The target is a bacterial cyclic nucleotide-gated potassium channel, possibly a single domain of it.

Target sequence: MSDIEKILPKLKTISLFKAFAEDEASLRKLASIMEIRKFAAGDRIIGEGEQGDNMFILSKGSVSVEKRTLKDDSYTVVKLVESMNVFFGELALMDDDVRSATVLAESDCECFSIRKADFERLGDENPVIGLKVTREIAKILGARLRNSSRDNIILFEALVSEIEDVE

Starting binder sequence: MKFSEETKRRARERLREFERLAEKYQDAYIAQEFANLFLSFLRKEFAEDEDLQAVLDYYSAEIYFAESLEEIIELFREFVEVVDNN

Backbone model:
Amino acid sequence: MSDIEKILPKLKTISLFKAFAEDEASLRKLASIMEIRKFAAGDRIIGEGEQGDNMFILSKGSVSVEKRTLKDDSYTVVKLVESMNVFFGELALMDDDVRSATVLAESDCECFSIRKADFERLGDENPVIGLKVTREIAKILGARLRNSSRDNIILFEALVSEIEDVE
Amino acid sequence: MKFSEETKRRARERLREFERLAEKYQDAYIAQEFANLFLSFLRKEFAEDEDLQAVLDYYSAEIYFAESLEEIIELFREFVEVVDNN
Repeated sequence: MSDIEKILPKLKTISLFKAFAEDEASLRKLASIMEIRKFAAGDRIIGEGEQGDNMFILSKGSVSVEKRTLKDDSYTVVKLVESMNVFFGELALMDDDVRSATVLAESDCECFSIRKADFERLGDENPVIGLKVTREIAKILGARLRNSSRDNIILFEALVSEIEDVE
Repeated sequence: MKFSEETKRRARERLREFERLAEKYQDAYIAQEFANLFLSFLRKEFAEDEDLQAVLDYYSAEIYFAESLEEIIELFREFVEVVDNN
């Protein structure tokens, strides 16, 4: 089985590519620039604060999403499994991405990876594909921008909660 | 599945804390982040309670994908109800 035939079924489930639900030819072009990556349980797929130039789609296994607290400790935001049809690191396709959370393999994992440069080339050669994917990422960016000021409130209240527990 | 009285007490305390903040800010994104954070505190506090970890895993995922403030509040309340009743 070719890598494209392995990748293609998962792409049909990913919301980032929903514009191509009836366009298998475009999905095949997207699959053609993906790399299959394997991670062992305990591996760090993305590290908070690191620069990244690729995004990932979880194909097999489970991951945890973790963020640092102000005490140099970390907390698990969520555990995600392949059946949840999740992707992460997509901001890297648009620009330099400083990772905002750590993604750890909780089990042996398989991911499909897209590098920024390969996505840019695909979009240059296939402008409609580039436009539709970029439009979906822009919606994600818009939501993140609207939420950025709220992160300071969350940080403040987490500190207040910890002080009250110590009392 | 059985939970200690200390686990139940701490879950209820986190719910009260969460409800206060959800009422104060009236914002789905803020509520979602506080819910995940407070559930994470319980993960750490009771790391050796495998039954609680499974319940936390389920509700943290449901909350992570929730889209409205009302849904997030209901999910946190359901989590505490499951803990209280077992």

All structures and outcomes described here are computed predictions, and none comes from an experiment.

## Design 1

How does S40->H + A61->N + Y64->L, in the binder's second and third helices, compare with the start?

Result: It ranks worse, and no reliable bound structure emerges. In the starting design, S40 rests against target Y75, A61 grazes target V78, K79 and M84, and Y64 lies against target V77, V78 and L80. Losing that broad aromatic ring may hurt, but the three effects cannot be separated.

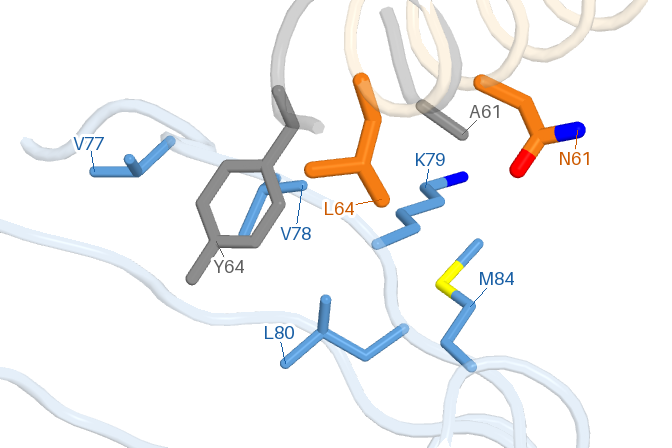
Y64->L and A61->N near target V77, V78, K79, L80 and M84, with old side chains gray, new ones orange and target residues blue. In every panel, a dashed line is a polar contact in that particular model; the text goes by what most predictions agree on, which may be fewer bonds.

## Design 2

What does L37->F do in the binder's second helix?

Result: Predicted affinity is higher. Both leucine and phenylalanine sit against target Y75, and the larger, flat ring probably suits that aromatic neighbor better. The gain comes despite the loss of a salt bridge between binder K44 and target D73. L37->F is carried forward.

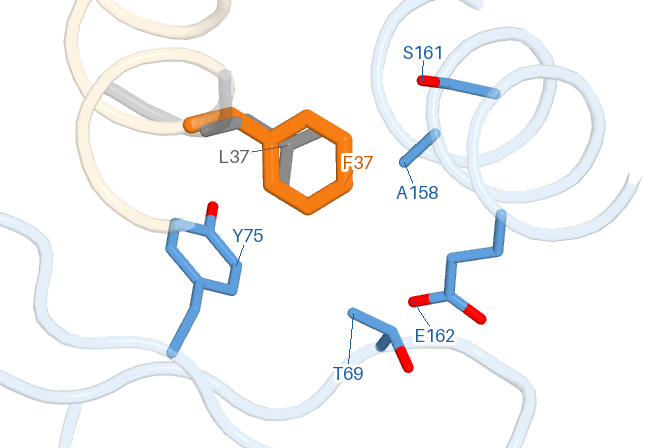
L37->F with target Y75, A158, S161 and E162.

## Design 3

With F37 in place, how does R14->Y in the first helix fare?

Result: This is a poorer predicted binder than the best design so far. Neither arginine nor tyrosine keeps a steady hold on the target here, and binder F65 even gains contact with target M84. The contacts do not explain the decline.

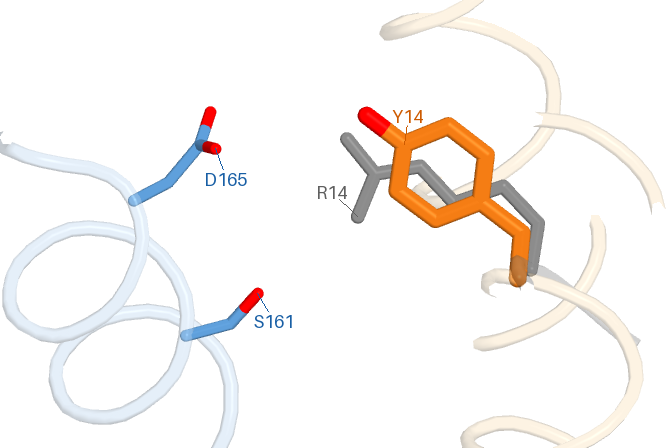
R14->Y with target S161 and D165.

## Design 4

What happens with K24->Y + D27->Y + Y64->S, spanning the first helix, the following loop and the third helix?

Result: The design ranks far worse, and its placement on the target is uncertain. In the best design so far, K24 has no lasting contact, D27 only brushes target R150, and Y64 covers target V77 and V78. Serine offers little to those nonpolar side chains, although the added tyrosines could also be responsible.

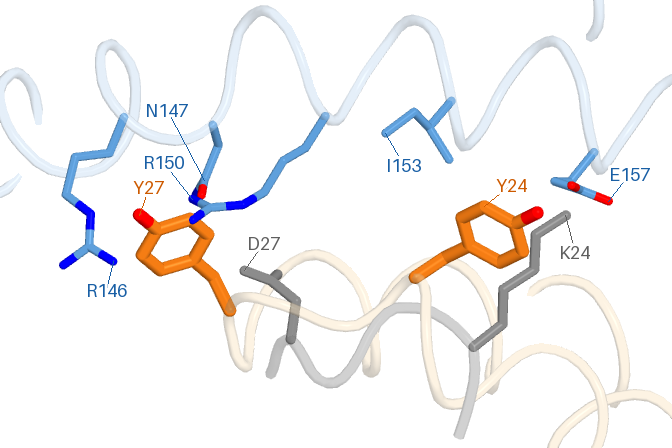
K24->Y and D27->Y near target R150, I153 and E157, with the variant laid onto the earlier design's pose.

## Design 5

How does the second helix respond to E33->Y?

Result: Predicted affinity is much lower, with no dependable binding arrangement. Binder E33 forms a salt bridge with target K67. Tyrosine removes the negative charge and adds a bulky ring, either of which might unsettle this site.

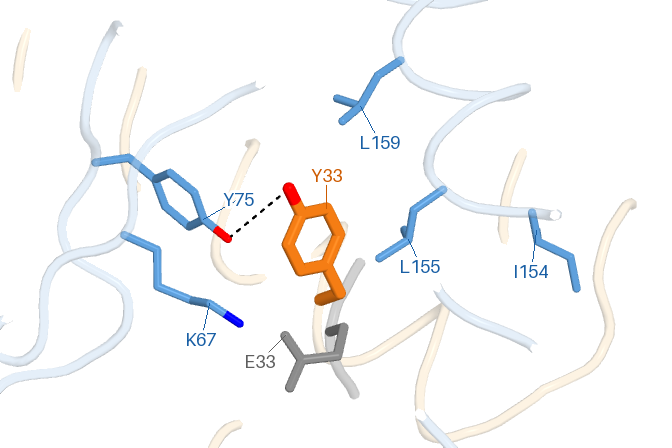
E33->Y with target K67, Y75 and I154.

## Design 6

And E33->L, at the same position?

Result: This mutation is predicted to weaken binding, though less severely. Leucine settles against target I154, and binder R43 gains contact with target K79, but the salt bridge to target K67 is gone. Both substitutions remove that charge pair and both lose ground, suggesting that it is worth more than added nonpolar contact.

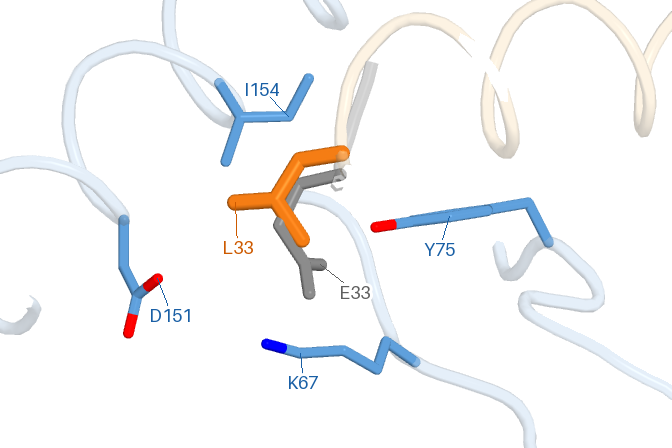
E33->L with target K67, D151 and I154.

## Design 7

What follows from Y29->L, near the start of the second helix?

Result: It is a poorer predicted binder. Y29 lies against target D151 and hydrogen-bonds to it. Leucine cannot make that bond and meets target S148 instead. The binder shifts, with its S40 bonding to the backbone of target T76 and its R43 touching target K79. These gains apparently do not replace the tyrosine.

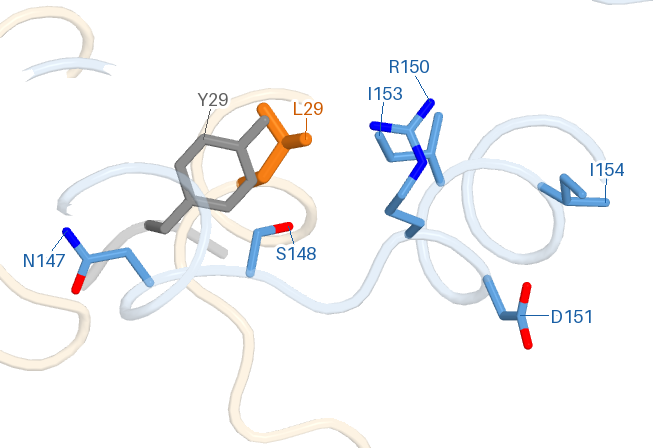
Y29->L with target N147, S148, R150 and D151.

## Design 8

How does E13->R + F34->L + F41->L, across the first two helices, rank?

Result: It ranks better, and all three mutations are carried forward. Where E13 had no steady partner, R13 forms a salt bridge with target D165. F34 only skimmed target A158, whereas L34 nestles against target I154 and E157. L41 lightly touches target S161 and D165, where F41 made no lasting contact.

Binder F37 also reaches target E162, while binder E17 comes near the like-charged target D165. A closer fit along this target helix is plausible, but no single mutation can take the credit.

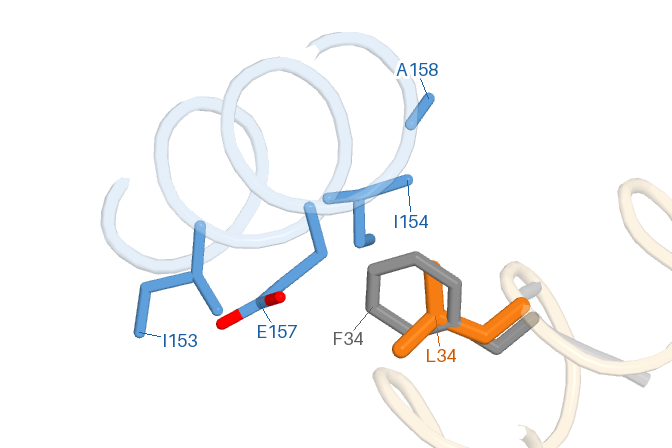
F34->L with target I153, I154, E157 and A158.

## Design 9

What is the effect of I30->L in the second helix?

Result: Predicted affinity is lower. I30 sits against target R150 and I153, but L30 meets target L155 and F156 as the binder moves. Binder Y25 and E33 also contact those residues, and binder R10 pairs with target E167, while binder R13 and R14 lose their salt bridges to target D165. Isoleucine and leucine are equal in size, so the position of the branch probably matters.

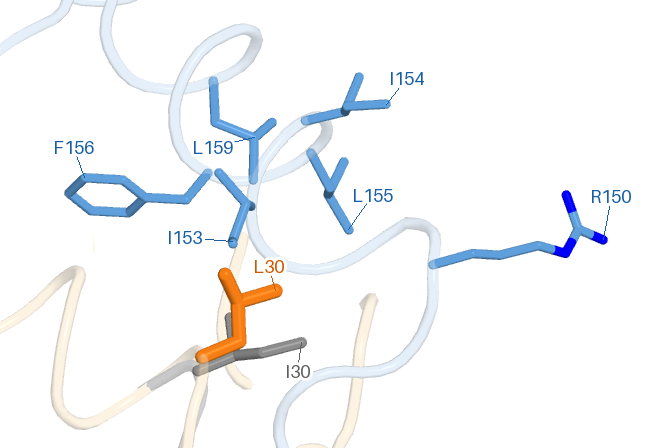
I30->L with target R150, I153, L155 and F156.

## Design 10

What about N36->L, further along that helix?

Result: It is predicted to strengthen binding. Both side chains contact target V77, a nonpolar strand residue that cannot hydrogen-bond through its side chain. Leucine is likely a better match than the polar asparagine, and it also favors helices. N36->L joins the best design so far.

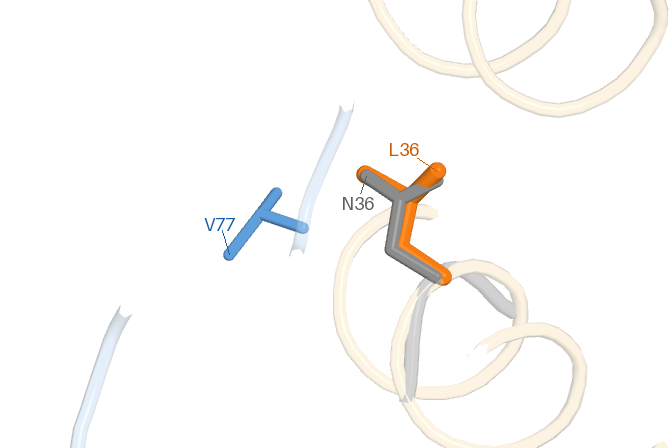
N36->L with target V77.

## Design 11

Does R13->Q in the first helix change the ranking?

Result: The design ranks about the same, so R13 stays. Glutamine gives up the salt bridge to target D165, while binder K44 gains a hydrogen bond to the backbone of target S74. The bridge therefore seems dispensable, which makes the other mutations of design 8 likelier sources of its gain.

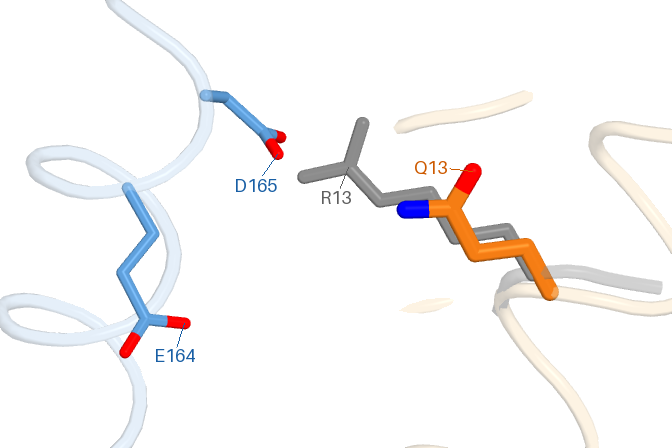
R13->Q with target E164 and D165.

## Design 12

How does F65->L in the third helix fare?

Result: It is a much poorer predicted binder. F65 spans target L80 and M84, whereas leucine keeps only M84. Its binder neighbor Y64 also loses contact with target V77. The larger ring appears to fill this nonpolar patch and help seat the helix.

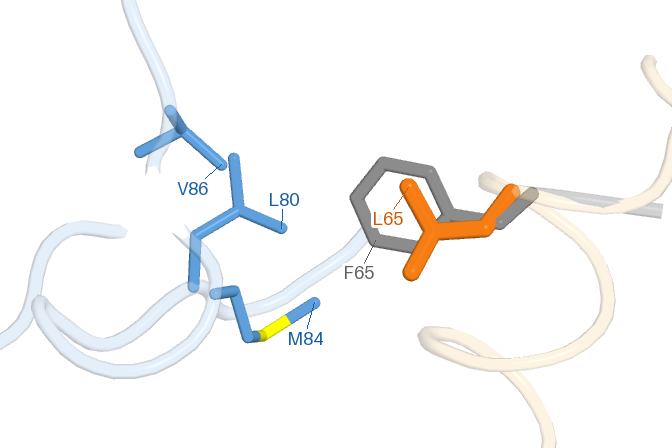
F65->L with target L80, M84 and V86.

## Design 13

What comes of R13->E + D27->E + F65->Y, in the first helix, the following loop and the third helix?

Result: The combination ranks worse, and the binder changes position. E13 loses the salt bridge to target D165, as does binder R14, which pairs with target E167 instead. D27 had a salt bridge with target R150, but the longer E27 hydrogen-bonds to target N152. Y65 keeps target L80 but not M84. Design 11 suggests that losing R13's bridge alone costs little, but the blame cannot be assigned further.

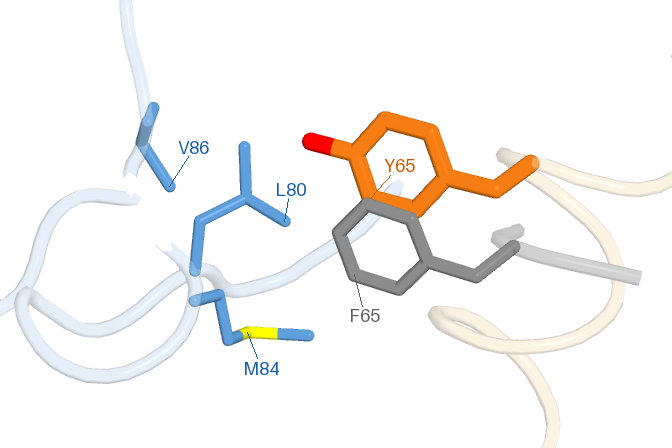
F65->Y with target L80, M84 and V86.

## Design 14

What does E67->K do in the binder loop after the third helix?

Result: Predicted affinity is essentially unchanged, and the mutation is not kept. Neither side chain steadily touches the target, which probably explains why reversing the charge matters so little.

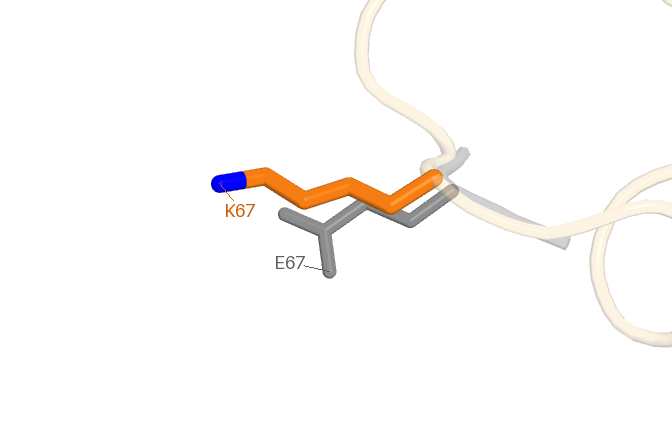
E67->K, with no target residue close enough to be drawn.

## Design 15

How does F37->K + S40->M + L41->T in the second helix compare?

Result: It is predicted to weaken binding greatly, leaving no trustworthy bound arrangement. F37 had contacted target Y75, A158 and E162, S40 had rested on target Y75, and L41 had grazed target S161 and D165. Trading the ring for a charged chain could be costly, as design 2 hints, but the other mutations may contribute.

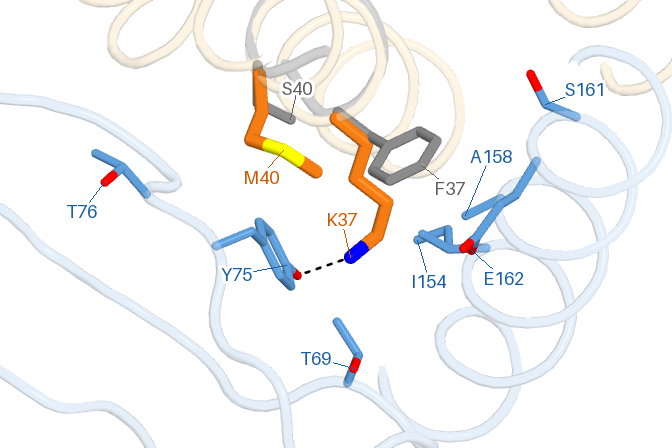
F37->K and S40->M with target Y75, T76, A158 and E162.

## What the predictions favor

The best design overall is design 10, which carries E13->R + F34->L + N36->L + F37->F's parent change, L37->F, and F41->L. It ranks far better than the start, and its interface is predicted with confidence.

Final binder sequence: MKFSEETKRRARRRLREFERLAEKYQDAYIAQELALFFLSLLRKEFAEDEDLQAVLDYYSAEIYFAESLEEIIELFREFVEVVDNN

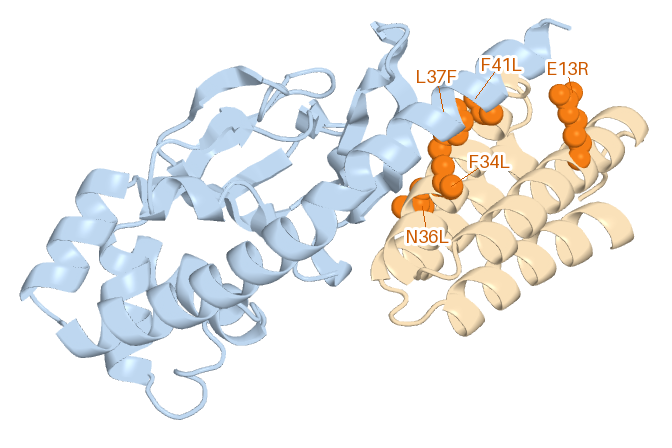
The final complex, with the target pale blue, the binder pale orange and side chains that differ from the start as orange spheres.

Against the target's strands and nearby M84, the predictions favor well-fitted nonpolar side chains: leucine at binder position 36 for target V77, phenylalanine at 37 for target Y75, and phenylalanine at 65 for target L80 and M84. Binder Y64 covers target V77, V78 and L80, though it is only ever changed alongside other residues. Binder position 33 does best with glutamate, paired with target K67.

Along the target helix running through N147 to D165, they favor tyrosine at binder position 29 to hydrogen-bond with target D151, and isoleucine at 30 against target R150 and I153. Binder L34 against target I154 and E157, and binder D27 paired with target R150, belong to the best arrangement, but neither is tested alone. Binder position 13 tolerates glutamine, and 67 tolerates either charge.

The changes to avoid are removing the charge at binder position 33, replacing the rings at 29 or 65 with leucine, altering the branching at 30, and placing tyrosine at 14.